Scientist: The target is a Trm112 family protein from Bacteroidota: MKIATIKKLCCPFDHADLQLTTISTNLEGDVLEGFLHCTTCTRLYPIVKGIPIMSPDEYREFSLEQPLLERWEKHLEGKTYKNFRLTGTAVNVIDKQ

The starting minibinder is: DDDDEEVEEVAAEIARLIRKAGGSLRYSKKGKPFFFVLKRKNKNTYVVLYVFPNGTVIIIVIQ

Colleague: All structures and outcomes here are computed predictions, with no experimental check.

Scientist: The first step is K39->R. Binder K39, on strand 1, touches target L9 and C10, hydrogen-bonds to K8's backbone and forms a salt bridge with D17. Is it worth keeping?

Colleague: Not especially; predicted binding barely changes, so the parent sequence, our best so far, stays. Arginine bonds to the target backbone at H15 instead of K8 and preserves the salt bridge, apparently an even trade.

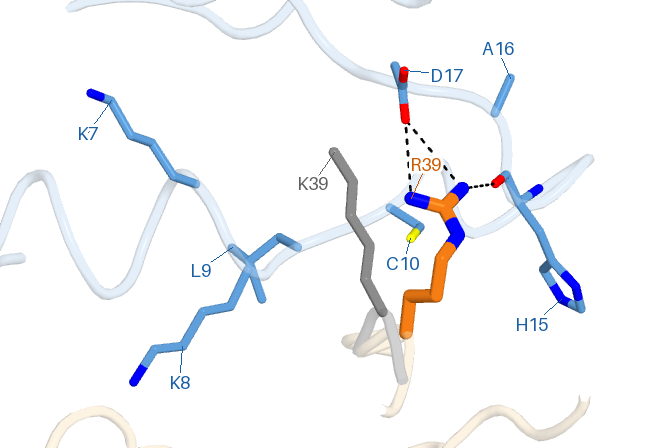
K39->R near target K8, C10, H15 and D17, with the old side chain gray, the new orange and target residues blue. Dashes in these pictures mark polar contacts in a single prediction; the text follows the consensus of the predictions, so the two can differ.

Scientist: Binder loop residue Y27 rests against target V48, I53, L64 and L68. Is Y27->L a gain-of-affinity mutation?

Colleague: No, predicted affinity is about unchanged, and tyrosine stays. Leucine reaches the same residues, suggesting that this hydrophobic patch doesn't require a ring.

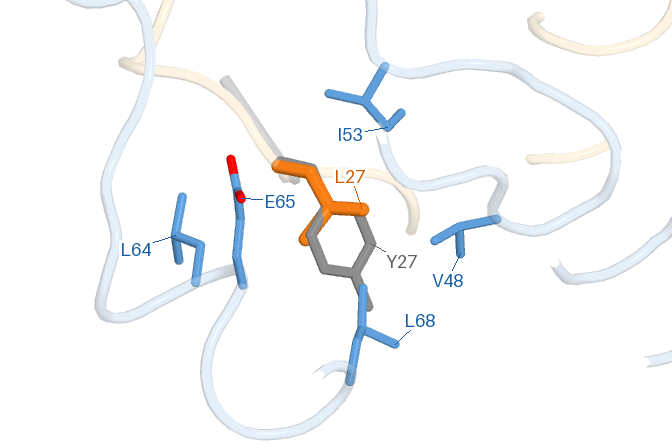
Y27->L beside target V48, I53, L64 and L68.

Scientist: I14, in the binder's helix, touches target M1. Would I14->D make the complex more or less stable?

Colleague: Far less stable in the prediction, so it is dropped. The variant cannot be placed with confidence. Putting a charge in a hydrophobic spot may disrupt the interface or the binder's fold.

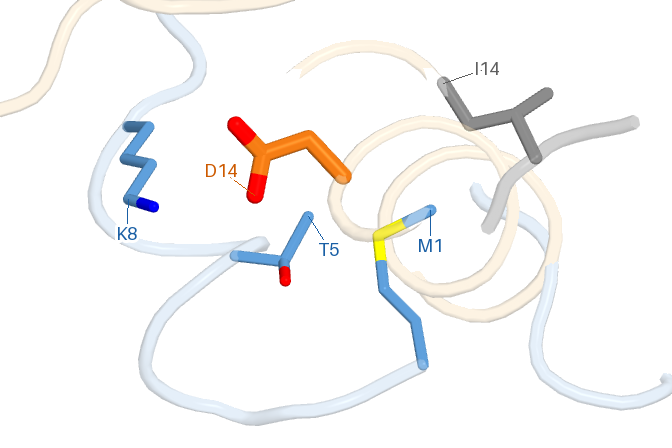
I14->D, laid onto the earlier pose, near target M1, T5 and K8.

Scientist: F34->Q + K39->R revisits the binder's partner for target D17 and changes strand 1's F34, which touches target I53. Worth adopting?

Colleague: Yes, predicted binding improves, and this becomes the parent sequence. Glutamine still touches target I53 and adds a hydrogen bond to M54's backbone. Since K39->R alone makes little difference, glutamine probably drives the gain.

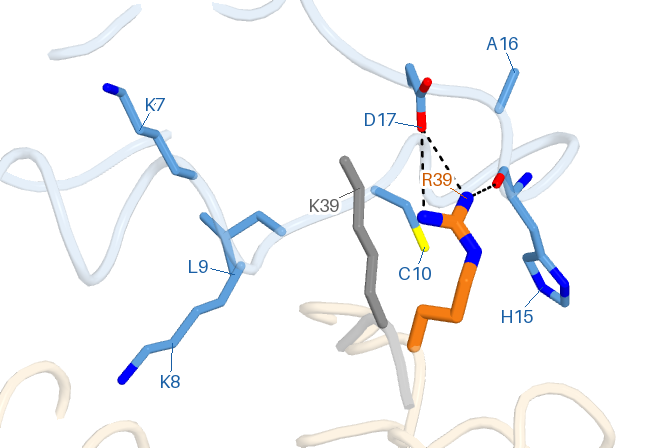
K39->R near target C10, H15 and D17.

Scientist: Binder loop residue P33 touches target Y59, while V37 on strand 1 pairs with target C10's backbone and touches P12 and H15. Does P33->F + V37->I gain affinity?

Colleague: No, it reduces predicted affinity and is discarded. Isoleucine preserves valine's contacts, but phenylalanine finds no lasting partner, and binder Q34 loses its bond to target M54. Proline may help shape the loop, though neither mutation is isolated.

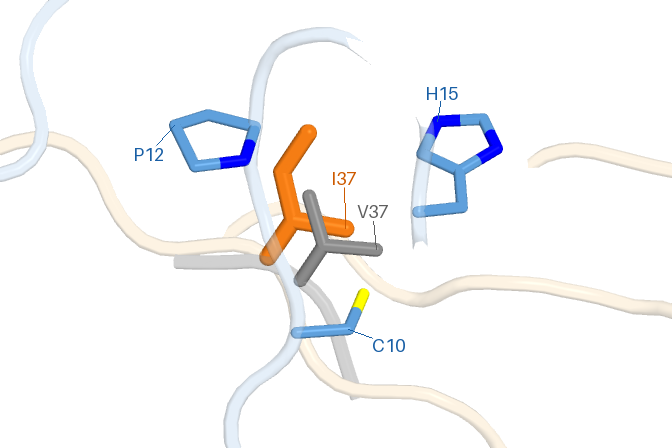
V37->I against target C10, P12 and H15.

Scientist: L38, on the binder's strand 1, lies against target K8 and L9. How stable would the complex be with L38->I?

Colleague: About equally stable, as modelled, so the parent sequence stands. Isoleucine only grazes those residues, suggesting that this packing contributes little.

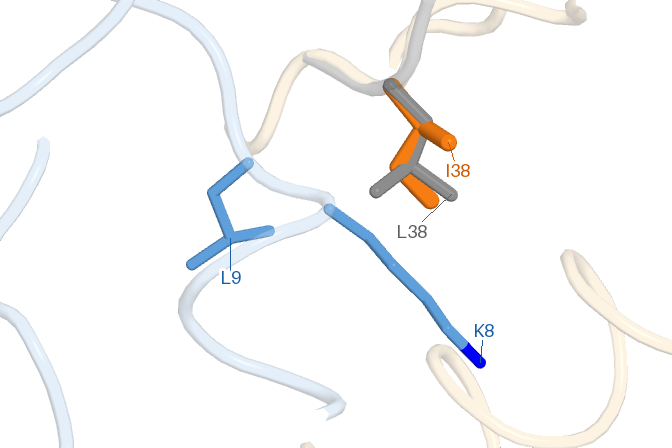
L38->I beside target K8 and L9.

Scientist: The binder's helical E6 forms a salt bridge with target K8, as binder R39 does with target D17. Is E6->W + R39->I worth keeping?

Colleague: No, predicted binding declines. Both new side chains touch target K8, but the salt bridges disappear. Hydrophobic contact seems a poor substitute for charge pairing here.

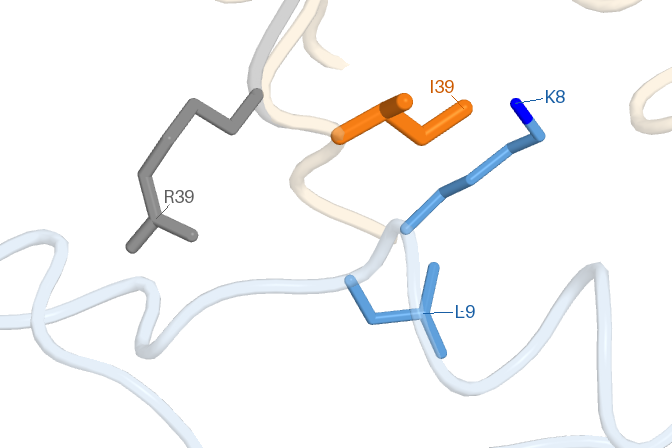
R39->I near target K8 and L9, with the old binder laid onto the new pose.

Scientist: On binder strand 1, F36 touches target L9, P52 and M54, and V37 touches target C10, P12 and H15. Does F36->I + V37->L raise affinity?

Colleague: No, computed affinity falls, so both are dropped. Leucine retains valine's contacts, but isoleucine misses target P52. The ring's reach may matter, though either mutation could be responsible.

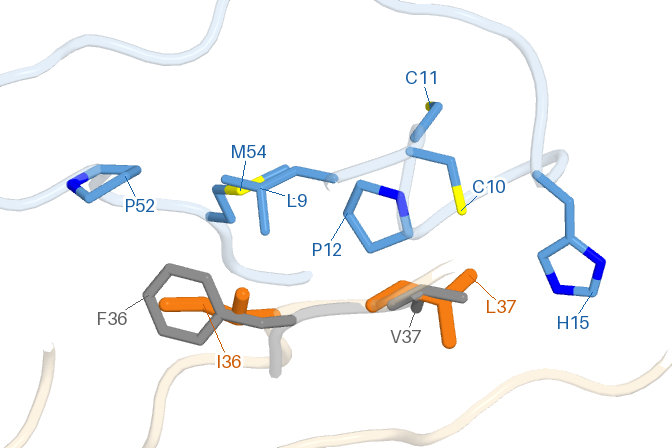
F36->I + V37->L near target L9, C10, P12, H15, P52 and M54.

Scientist: I60, on binder strand 3, has no consistent contact with the target. Would I60->R leave the complex more or less stable?

Colleague: More stable, by prediction, and it joins the parent sequence. Arginine has no consistent target partner either, so the contacts don't explain the gain.

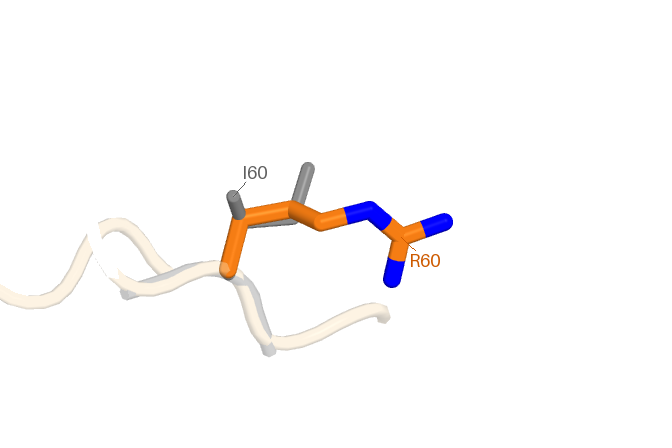
I60->R, with no target residue close enough to draw.

Scientist: Binder loop residue S28 only brushes target S55, Y59 and L64. Would S28->L be worth adopting?

Colleague: Not especially; expected binding hardly moves, and serine stays. Leucine meets target I53, but binder K29 loses hydrogen bonds to the target backbone at E58 and Y59, perhaps cancelling any benefit.

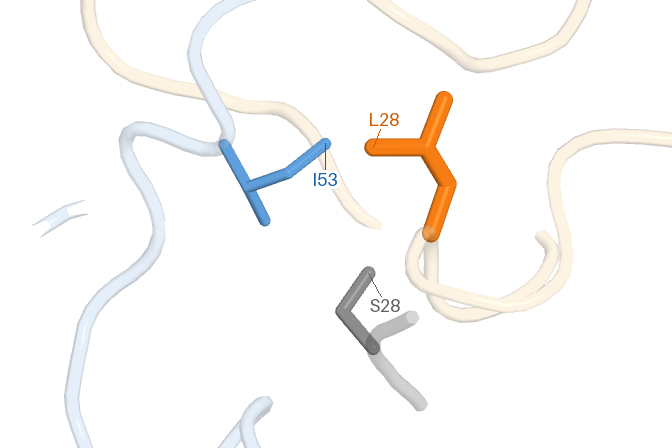
S28->L beside target I53, with the old binder laid onto the new pose.

Scientist: The binder's helical L17 touches target M1 and I51. On its strands, F35 meets target M54, P56 and Y59, R39 pairs with target D17, and Y46 touches target H15. Does L17->F + F35->L + R39->F + Y46->T gain affinity?

Colleague: No, predicted affinity drops sharply, and the set is rejected. Binder F17 also reaches target D30 and G50, but binder L35 and T46 hardly engage. Losing the salt bridge and the backbone pairing with target M54 plausibly hurts, though no single mutation can be blamed.

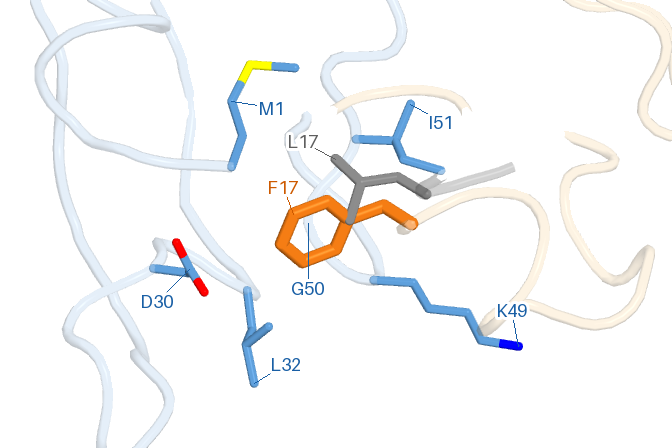
L17->F near target M1, D30, G50 and I51.

Scientist: Binder loop residue K32 leans on target Y59, and binder Q34 touches target I53 and bonds to M54. What would K32->L + Q34->F do to the complex's stability?

Colleague: It is predicted to be less stable, so neither is kept. The contacts with target Y59 and I53 survive, but phenylalanine cannot make glutamine's hydrogen bond. That fits the earlier gain with glutamine, although removing lysine may also cost something.

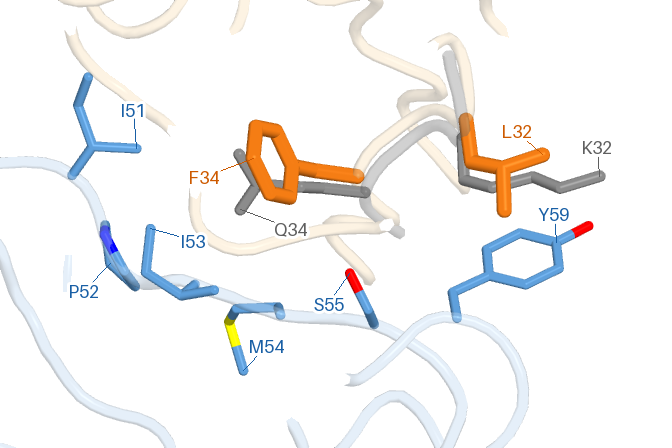
K32->L + Q34->F near target I53, M54, S55 and Y59.

Scientist: Y27->F + K32->L changes the binder residues on the target's V48, I53, L64 and L68 patch and on its Y59. Worth keeping?

Colleague: No, modelled binding declines. Both retain their partners, and phenylalanine adds target E65, while binder L25 loses target K49. These contacts explain little; K32->L, shared with the previous step, is a suspect.

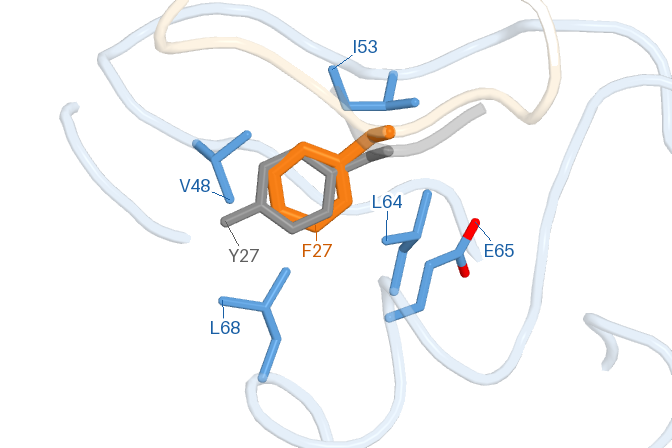
Y27->F against target V48, I53, L64, E65 and L68.

Scientist: Binder loop residues R26 and S28 skim the target around L64. On strand 1, binder F35 meets target M54, P56 and Y59, and binder L38 meets target K8 and L9. Does R26->P + S28->L + F35->I + L38->I increase affinity?

Colleague: Yes, predicted affinity improves, making this the parent sequence. Proline settles against target L64, whose backbone now bonds to binder Y27. Binder I35 keeps the backbone pairing with target M54 and adds P12. S28->L and L38->I each change little alone, so a stiffer loop or a better-fitting strand may be responsible, but the credit can't be divided.

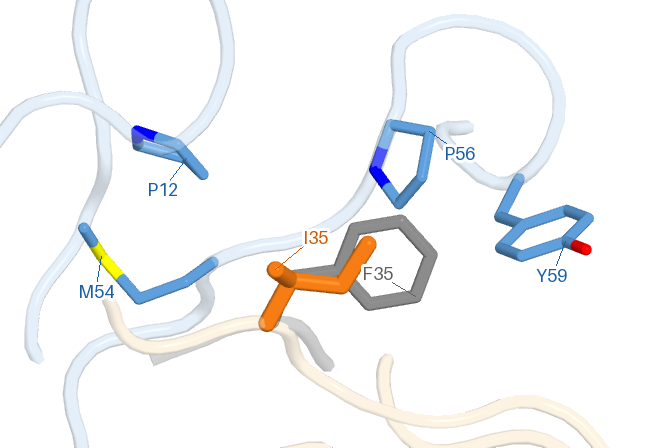
F35->I among target P12, M54, P56 and Y59.

Scientist: The binder's helical I18 touches target I51, and its K32 touches target Y59. Is the complex more or less stable with I18->M + K32->D?

Colleague: Much less stable, as computed, so both are dropped. Methionine still reaches target I51, but aspartate scarcely meets Y59, and binder K29 loses a salt bridge with target E61. Negative charge may suit this acidic stretch of the target poorly.

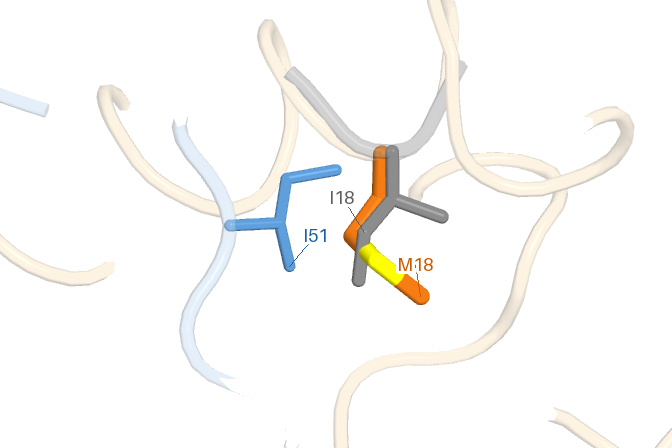
I18->M beside target I51.

Scientist: In the binder's helix, L17 touches target M1 and I51, and S24 hydrogen-bonds to target K49. On its strands, F36 contacts target L9, P52 and M54, and I62 grazes target H15. Is L17->M + S24->V + F36->W + I62->W worth adopting?

Colleague: No, predicted binding declines steeply. Binder M17, W36 and W62 gain packing on target G50, M1 and H15 respectively, but valine loses serine's bond, and binder I14 and I18 lose their target contacts. The added bulk may displace the helix.

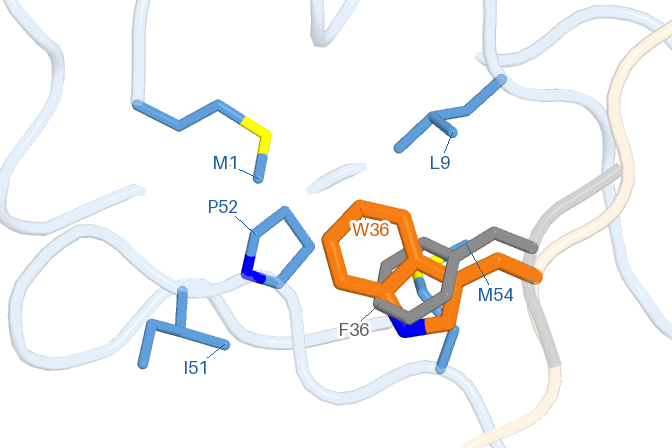
F36->W among target M1, L9, P52 and M54.

Scientist: Is K32->A alone, at the binder's contact with target Y59, a gain-of-affinity mutation?

Colleague: No, it greatly reduces predicted affinity, so lysine stays. Alanine still touches target Y59, while binder S24 and L25 lose their hold on target K49. Every replacement tried here accompanies a decline, suggesting that lysine's charge matters beyond simple packing.

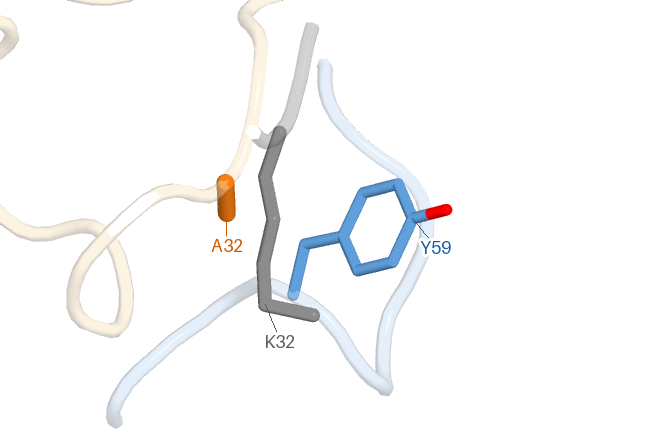
K32->A beside target Y59.

Scientist: Binder helix residues E6, I14 and S24 engage target K8, M1 and K49 respectively, and the binder loop's K29 pairs with target E61. Would E6->I + I14->V + S24->N + K29->E stabilize or destabilize the complex?

Colleague: The predicted complex is far less stable, and the set is discarded. Isoleucine cannot form a salt bridge, valine hardly reaches target M1, asparagine loses the hydrogen bond, and glutamate faces the like charge of target E61. These costs probably add up.

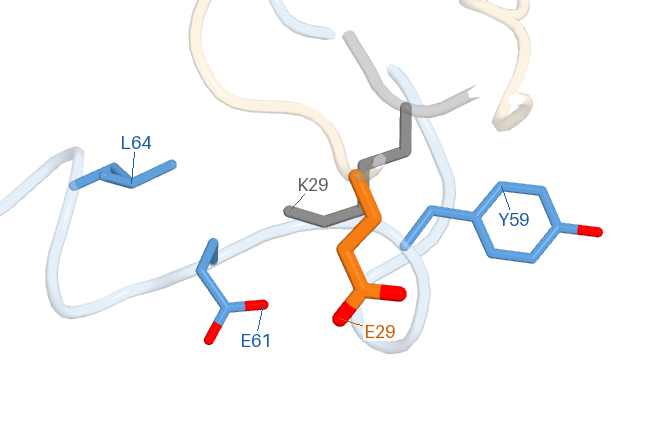
K29->E near target Y59, E61 and L64.

Scientist: Binder R39 touches target C10, bonds to H15's backbone and pairs with D17. Is R39->V worth keeping?

Colleague: No, predicted binding is far weaker. Valine touches target C10 and bonds to K8's backbone, as the original lysine does, but has no salt bridge. Since lysine and arginine fare alike, positive charge facing target D17 looks like the important feature.

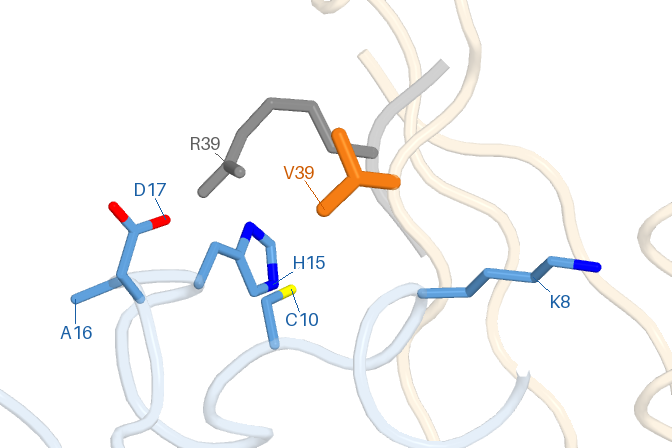
R39->V near target K8, C10, H15 and D17.

Scientist: Which design comes out best overall?

Colleague: It carries R26->P + S28->L + F34->Q + F35->I + L38->I + K39->R + I60->R, has a confidently modelled interface, and is predicted to bind far better than the start: DDDDEEVEEVAAEIARLIRKAGGSLPYLKKGKPQIFVIRRKNKNTYVVLYVFPNGTVIIRVIQ

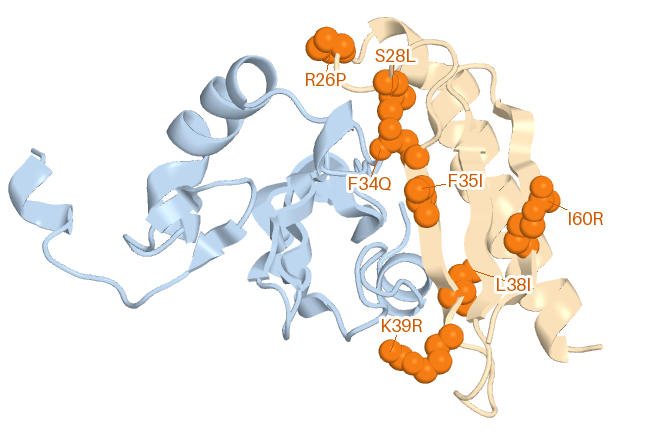
The final complex, with the target pale blue, the binder pale orange and side chains that differ from the start as orange spheres.

Scientist: So what does this target want from a binder?

Colleague: The predictions favor a binder strand whose backbone pairs with target M54 and C10, here through the beta-branched I35 and V37. Alongside them, they favor hydrogen-bonding glutamine at binder position 34 and, less certainly, phenylalanine at 36. Hydrophobic binder residues I14, L17 and I18 cover target M1 and I51, while tyrosine or leucine at binder position 27 covers the patch around target I53 and L64.

Around that core, they favor positive charge at binder position 39, facing target D17, and lysine at 32, beside target Y59. Binder E6, S24 and K29 also look worth preserving, though that evidence comes from combined mutations. They disfavor aspartate at binder position 14, hydrophobic replacements at 32 or 39, and probably acidic residues at 29 or 32, as well as extra bulk that gains contacts at the expense of existing ones.